Target: the DUF2442 domain-containing protein from a Deltaproteobacteria bacterium.

Target sequence: MISIKTAKHLGDYRIRLKFSNNLVGVADLEDTITNDRRSVFRELSDSVKFRDFRTDGYTICWGNGLDLAPEYLFFLAFRNDPTWQHQFFDWGYLKLEATEAAA

Starting binder sequence: MEEERRELEFLLERFVIAVENDDEEAVKEAARRINELLDRGEVDSEDLAEVVREFLKEIEDEELRRRVYRRLKMFFPVLPLQ

Computed backbone of the complex, before any changes:
Amino acid sequence: MISIKTAKHLGDYRIRLKFSNNLVGVADLEDTITNDRRSVFRELSDSVKFRDFRTDGYTICWGNGLDLAPEYLFFLAFRNDPTWQHQFFDWGYLKLEATEAAA
Amino acid sequence: MEEERRELEFLLERFVIAVENDDEEAVKEAARRINELLDRGEVDSEDLAEVVREFLKEIEDEELRRRVYRRLKMFFPVLPLQ
Repeated sequence: MISIKTAKHLGDYRIRLKFSNNLVGVADLEDTITNDRRSVFRELSDSVKFRDFRTDGYTICWGNGLDLAPEYLFFLAFRNDPTWQHQFFDWGYLKLEATEAAA
Repeated sequence: MEEERRELEFLLERFVIAVENDDEEAVKEAARRINELLDRGEVDSEDLAEVVREFLKEIEDEELRRRVYRRLKMFFPVLPLQ
């Protein structure tokens, strides 16, 4: 199981993350935060609230109660890395892209 | 609607049992079937979140509840479960 060791806000919706496997990457959460109409995501469009996150020893959490799976954050940080594409497929994060590629 | 919700509850019950038994293939299969319900629009993410919160409340063992929570967030990463 993967987890988050450290997290640092880089501005906008970008967070630099160090994962339990010691890889470091930048997750861009713009689409995640701005494309979801539910209040827990909409509240985080405010940059003051977005930057006010912490780690609970497993993942990152915001003050309004939202958390995101470390595997999802890893996917966002490494989505274009060919080494990890089969893992993202197994996690189910590539279903729509695989369908489009096959068509 | 009531039929689709009952199917979701059935699949979540199987998901929890599979997590408790460390049955990885059963966990994946239950998650896949739940995703099919979401993809077809038979349930929405708000319905899923509501049912999941109720299931998590009923798990008395805190370690099992944490394991189920983490596996649900892995397969449904933007699901607001707070």

All structures and binding outcomes here are computed predictions, and none has been measured.

## Mutant 1: P77I

P77I, in a binder loop, is predicted to be harmful. Pro77 rests against the target's Tyr72 and Tyr93, whereas the isoleucine mutant cannot be placed on the target with confidence. Proline's compact ring often sits well on aromatic side chains, and it may also hold this loop in shape. The starting design remains the template, the best design so far and the basis for the next mutant.

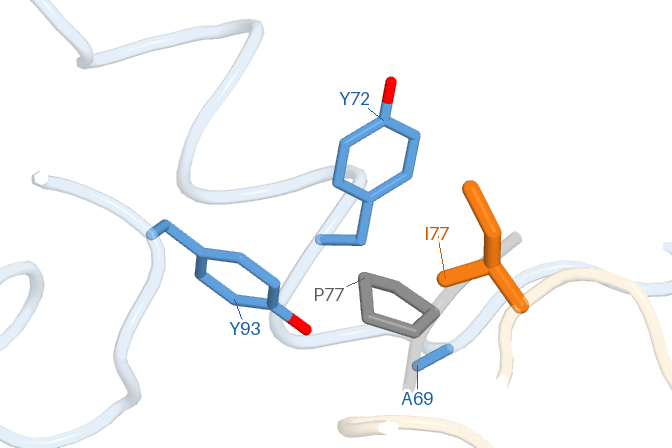
P77I, with the old side chain in gray, the new one in orange, and the target's Ala69, Tyr72 and Tyr93 in blue. Throughout, dashed lines are the polar contacts of just the one model drawn; the discussion ignores those that don't recur across predictions.

## Mutant 2: Y69F

In helix 4 of the binder, Y69F is predicted to be very harmful. Tyr69 forms a hydrogen bond to the target's Asp67, and with phenylalanine no reliable bound arrangement emerges. The mutation removes only the hydroxyl group, which suggests that this bond helps anchor the binder. The template keeps Tyr69.

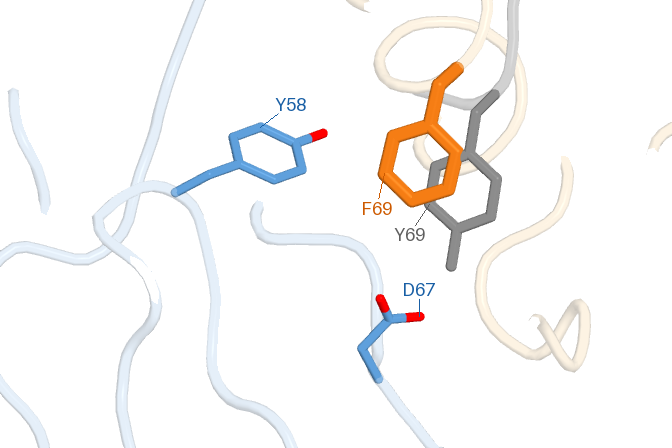
Y69F beside the target's Tyr58 and Asp67.

## Mutant 3: N35R

The helix 2 mutation N35R is predicted to be helpful. Asn35 has no consistent partner on the target, while the longer arginine reaches the target's Lys95, although this brings positive charges close together. Elsewhere, binder Val78 loses contact with target Tyr72, and binder Pro80 with target Val40. These mixed changes do not readily explain the gain. The mutant becomes the template.

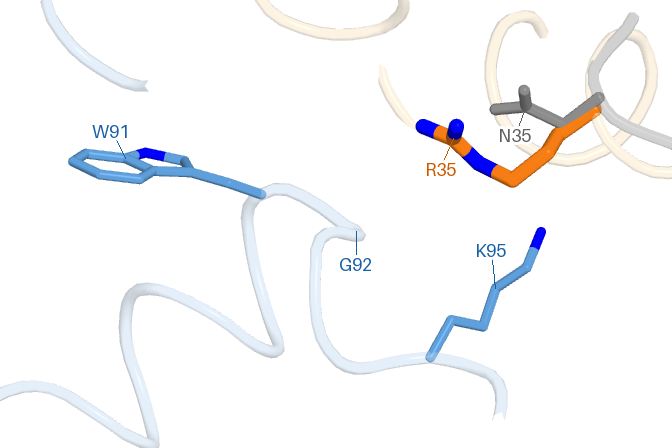
N35R with the target's Trp91, Gly92 and Lys95.

## Mutant 4: P80V

P80V, in the binder's C-terminal loop, is predicted to be helpful. In the template, Pro80 touches only Arg38 of the target. Valine keeps that contact and also lies against the target's Val40 and Phe41, so its branched, nonpolar side chain probably covers this hydrophobic patch better. P80V joins N35R in the template.

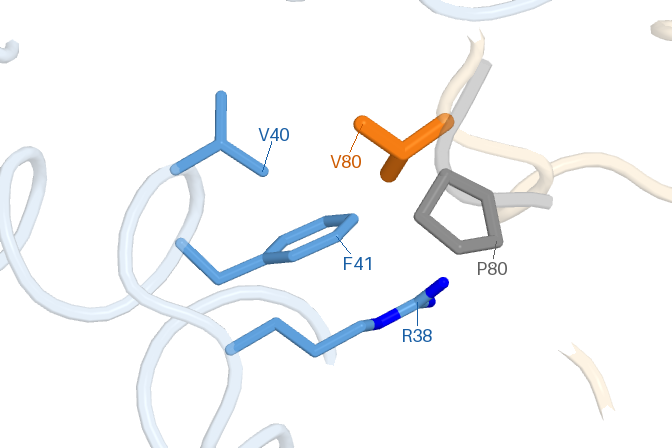
P80V next to Arg38, Val40 and Phe41 of the target.

## Mutant 5: M74K

The prediction for M74K, in helix 4, is that it is harmless, with no clear gain. Like methionine, lysine lies against the target's Glu71 and Trp91, and its backbone makes a hydrogen bond to the target's Tyr93. Its long, flexible chain seems able to stand in for that of methionine despite the added charge. Met74 stays in the template.

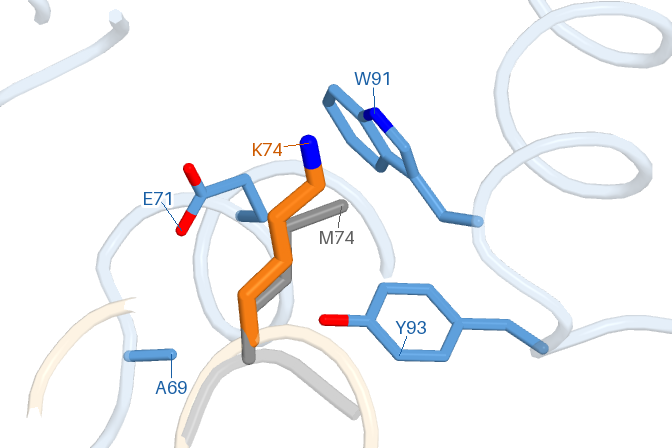
M74K among the target's Ala69, Glu71, Trp91 and Tyr93.

## Mutant 6: K28R

On helix 2, K28R is predicted to be neutral. Lysine and arginine each only graze the target's Asp90. Exchanging one positive side chain for another at such a marginal contact presumably changes little, and the mutation is not carried forward.

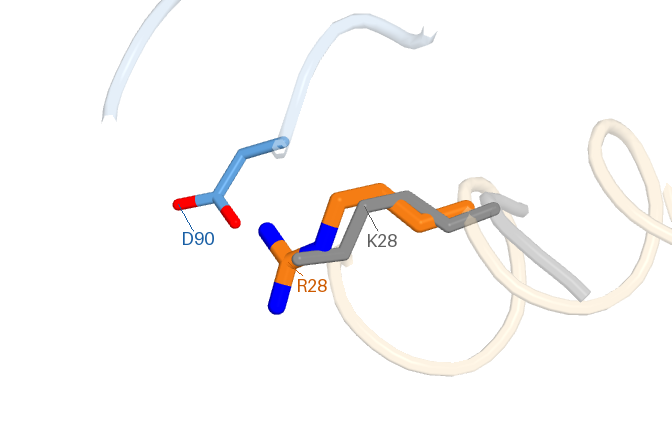
K28R and the target's Asp90.

## Mutant 7: M74Y

M74Y is predicted to be severely harmful. Met74 fits against the target's Glu71 and Trp91 while its backbone bonds to the target's Tyr93, but the tyrosine mutant has no dependable placement on the target. A likely reading is that this space accepts a slender, flexible chain and cannot accommodate a broad, rigid ring. The template is unchanged.

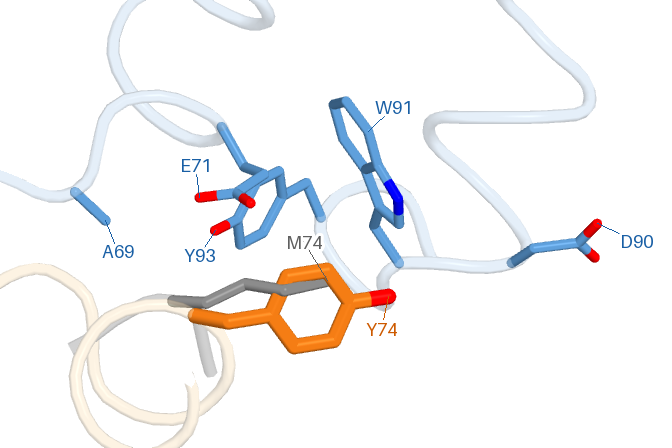
M74Y with Ala69, Glu71, Asp90, Trp91 and Tyr93 of the target.

## Mutant 8: R70V

For R70V, in helix 4, the predicted effect is harmful. Both arginine and valine contact the target's Tyr58, so the contacts alone do not account for the loss. The shorter valine may cover less of the aromatic ring, and its branching next to the backbone is generally less suited to a helix. Arg70 is retained.

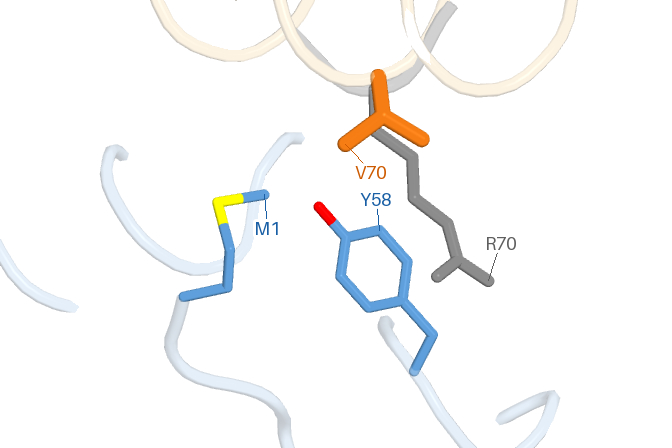
R70V near the target's Met1 and Tyr58.

## Mutant 9: V78L

V78L lengthens a side chain in the binder's C-terminal loop and is predicted to be helpful. Val78 touches the target's Phe41 and makes a backbone hydrogen bond to the target's Arg38. Leucine preserves both and also reaches the target's Tyr72, restoring a contact lost with N35R. The extra reach plausibly fills the space between these aromatic residues better. The template now carries N35R, V78L and P80V.

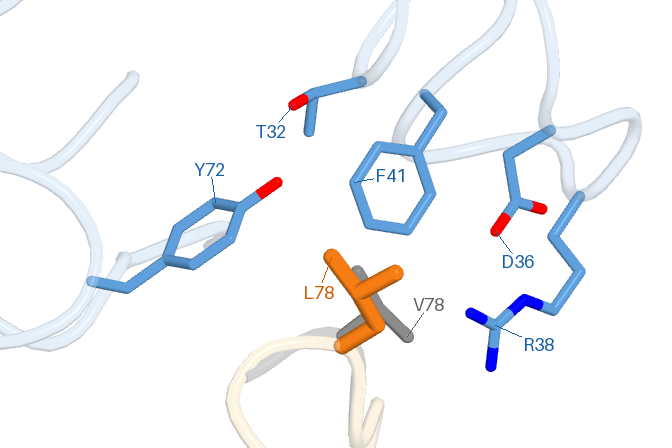
V78L with the target's Thr32, Asp36, Arg38, Phe41 and Tyr72.

## Mutant 10: P77I

Made on the updated template, P77I is predicted to be very harmful. Isoleucine keeps proline's contact with the target's Tyr72 but trades the target's Tyr93 for Leu96. Its neighbors are affected too: binder Leu78 comes away from target Tyr72, and binder Val80 from target Arg38. This spread of losses supports the idea that proline positions the surrounding loop. Pro77 stays.

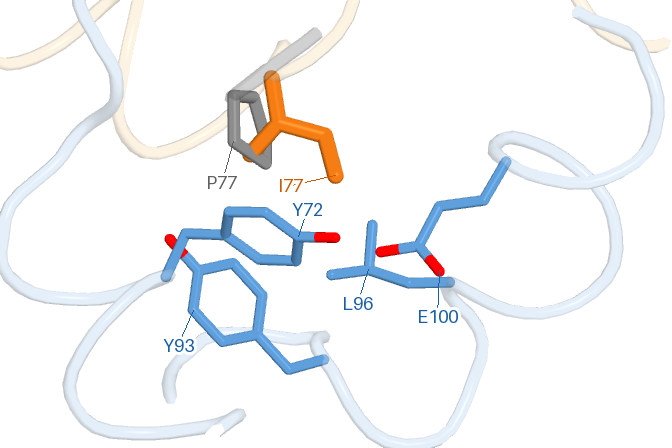
P77I alongside the target's Tyr72, Tyr93, Leu96 and Glu100.

## Mutant 11: M74K

With Leu78 now in the binder, M74K is predicted to be harmless once more. Lysine reproduces methionine's contacts with the target's Glu71 and Trp91, along with the backbone hydrogen bond to the target's Tyr93. No salt bridge to Glu71 appears, even though the charges are opposite. The mutation offers no clear advantage and is not adopted.

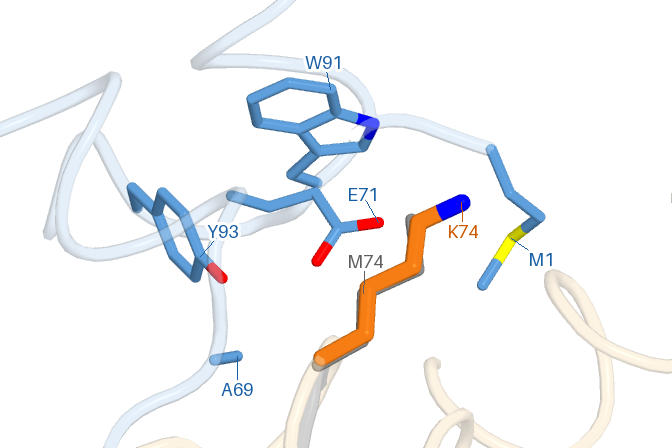
M74K with the target's Met1, Ala69, Glu71, Trp91 and Tyr93.

## Mutant 12: K57P

K57P, in helix 3, has a neutral predicted effect. Neither lysine nor proline makes a lasting contact with the target, which may be why the change matters so little. Proline often disrupts helices, so this result should not be read as evidence that the binder's stability is unaffected. The template keeps Lys57.

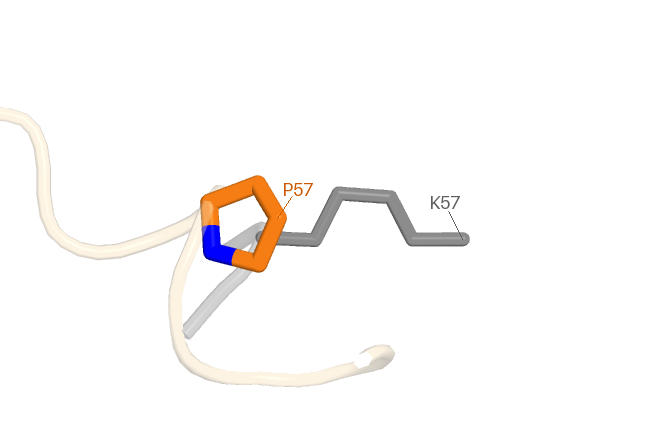
K57P, with no target residue close enough to be drawn.

## Mutant 13: L78M

In the C-terminal loop, L78M is predicted to be harmless but no improvement. Methionine retains leucine's contacts with the target's Phe41 and Tyr72 and the backbone hydrogen bond to the target's Arg38, and it also touches the target's Thr32. Reaching both aromatic rings appears to be what counts, with the extra contact adding little. Leu78 remains.

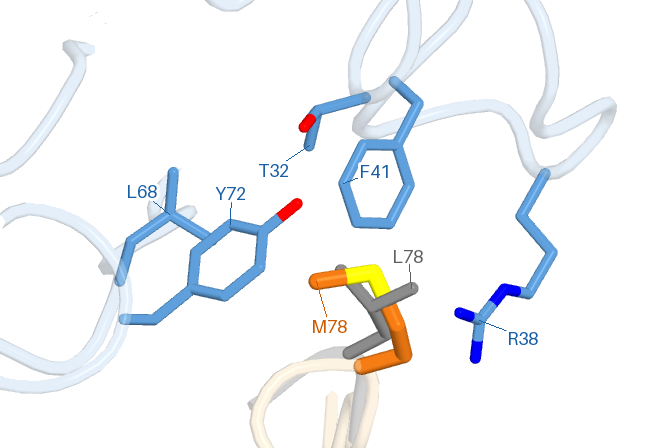
L78M among Thr32, Arg38, Phe41, Leu68 and Tyr72 of the target.

## Mutant 14: K28N

K28N is predicted to be neutral. Lys28 just brushes the target's Asp90, and the shorter, uncharged asparagine has no persistent contact with the target. The positive charge at this spot on helix 2 therefore seems dispensable. The template stays as it is.

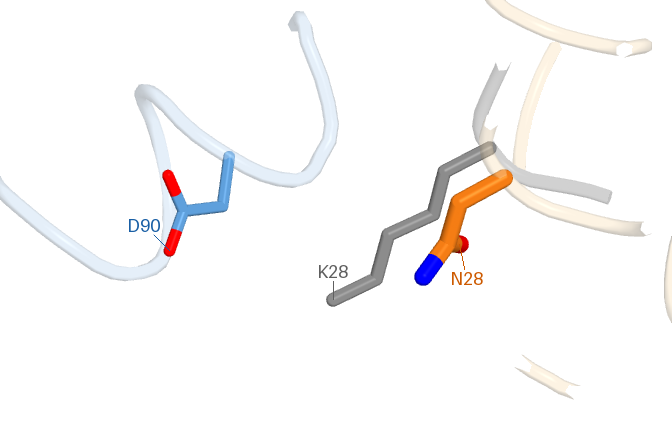
K28N shown with Asp90 of the target.

## Mutant 15: K73R

K73R, a charge-preserving mutation in helix 4, is predicted to be strongly harmful. Lys73 nestles against the target's Asp67, forming a salt bridge with its side chain and a hydrogen bond to its backbone. Arginine keeps the polar interactions but loses the close packing. Its wide, flat guanidinium group may fit poorly where lysine's small amino group sits well, which would make shape as important as charge here. Lys73 is kept.

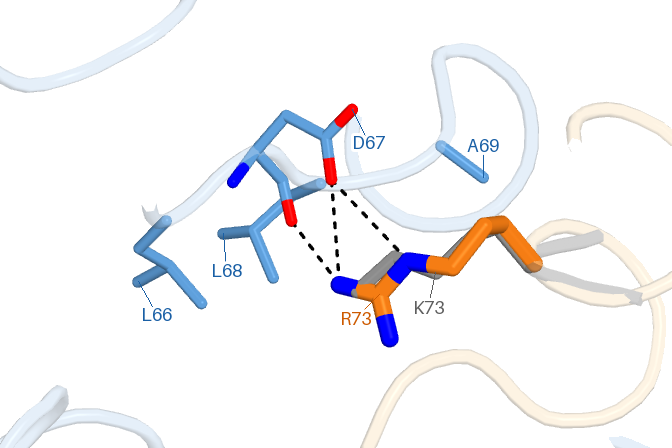
K73R beside the target's Leu66, Asp67, Leu68 and Ala69.

## Mutant 16: K28T

The mutation K28T is predicted to be harmless. Threonine gives up lysine's faint contact with the target's Asp90 and finds no stable replacement. With arginine, asparagine and threonine all performing about as well as lysine, binder position 28 appears to contribute little. The mutation is not taken forward.

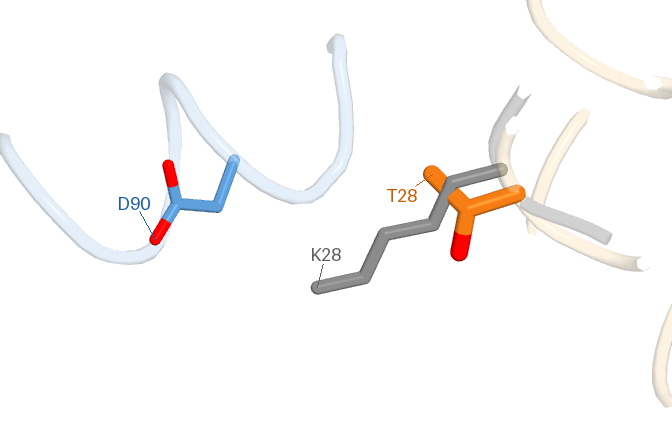
K28T together with the target's Asp90.

## Mutant 17: M74R

For M74R, the predicted outcome is neutral. Arginine maintains methionine's contacts with the target's Glu71 and Trp91 and the backbone hydrogen bond to the target's Tyr93. It adds a salt bridge to Glu71, and binder Lys28 settles against target Asp90. These additions bring no clear benefit, perhaps because the cost of removing water from charged groups offsets their attraction. The template retains Met74.

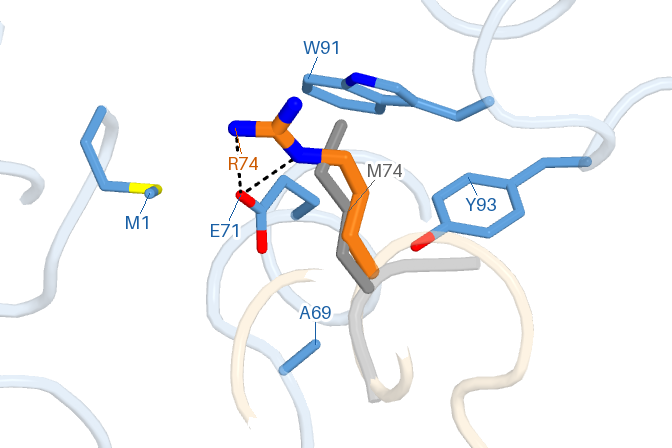
M74R amid the target's Met1, Ala69, Glu71, Trp91 and Tyr93.

## Mutant 18: R71Q

R71Q, in helix 4, is predicted to be harmless. Arg71 leans on the target's Met1, while glutamine has no regular partner on the target. The salt bridge between binder Asp39 and target Lys95 also disappears. Since the mutant fares about as well as the template, neither interaction seems essential. Arg71 stays.

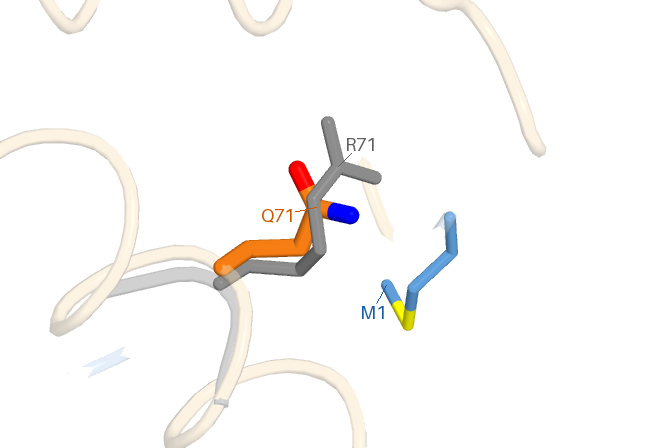
R71Q and the target's Met1.

## The best design

The best design is the template reached with mutant 9, which carries N35R, V78L and P80V. It is predicted to be a large improvement on the starting binder, and its interface is modelled with confidence.

Final binder sequence: MEEERRELEFLLERFVIAVENDDEEAVKEAARRIRELLDRGEVDSEDLAEVVREFLKEIEDEELRRRVYRRLKMFFPLLVLQ

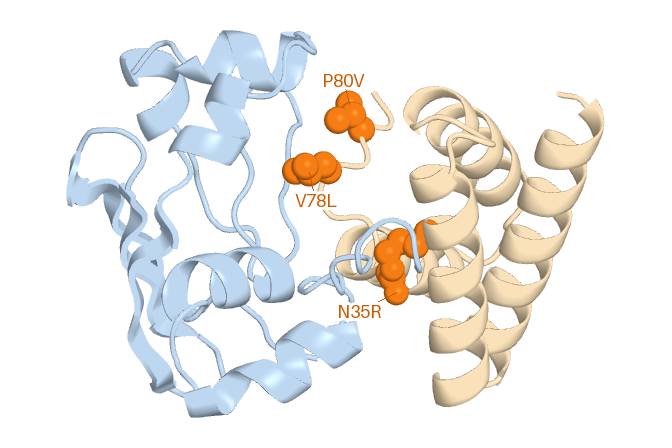
The final complex, with the target in pale blue, the binder in pale orange, and the side chains that differ from the starting design as orange spheres.

## What this target wants from a binder

The predictions favor an interface carried by the binder's helix 4 and C-terminal loop. On the helix, Tyr69 and Lys73 engage the target's Asp67, apparently relying on the tyrosine hydroxyl and on the particular shape of lysine. Arginine is preferred to valine at binder position 70, against the target's Tyr58. Binder position 74, by the target's Glu71 and Trp91, suits a long, flexible side chain, with methionine, lysine and arginine about equal.

In the loop, the predictions favor nonpolar side chains matched to the target's aromatic surface. These are proline at 77 against the target's Tyr72 and Tyr93, leucine or methionine at 78 to span its Phe41 and Tyr72, and valine at 80 to cover its Arg38, Val40 and Phe41. Arginine is also favored over asparagine at binder position 35, although the reason is unclear and its contact with the target's Lys95 is not among those of the final interface.

The changes to avoid, according to the predictions, are removing the hydroxyl at binder position 69, putting valine at 70, exchanging lysine for arginine at 73, placing a bulky ring such as tyrosine at 74, and replacing proline with isoleucine at 77. The mutations tried at binder positions 28, 57 and 71 make little difference, and an added contact or salt bridge does not by itself mean stronger predicted binding.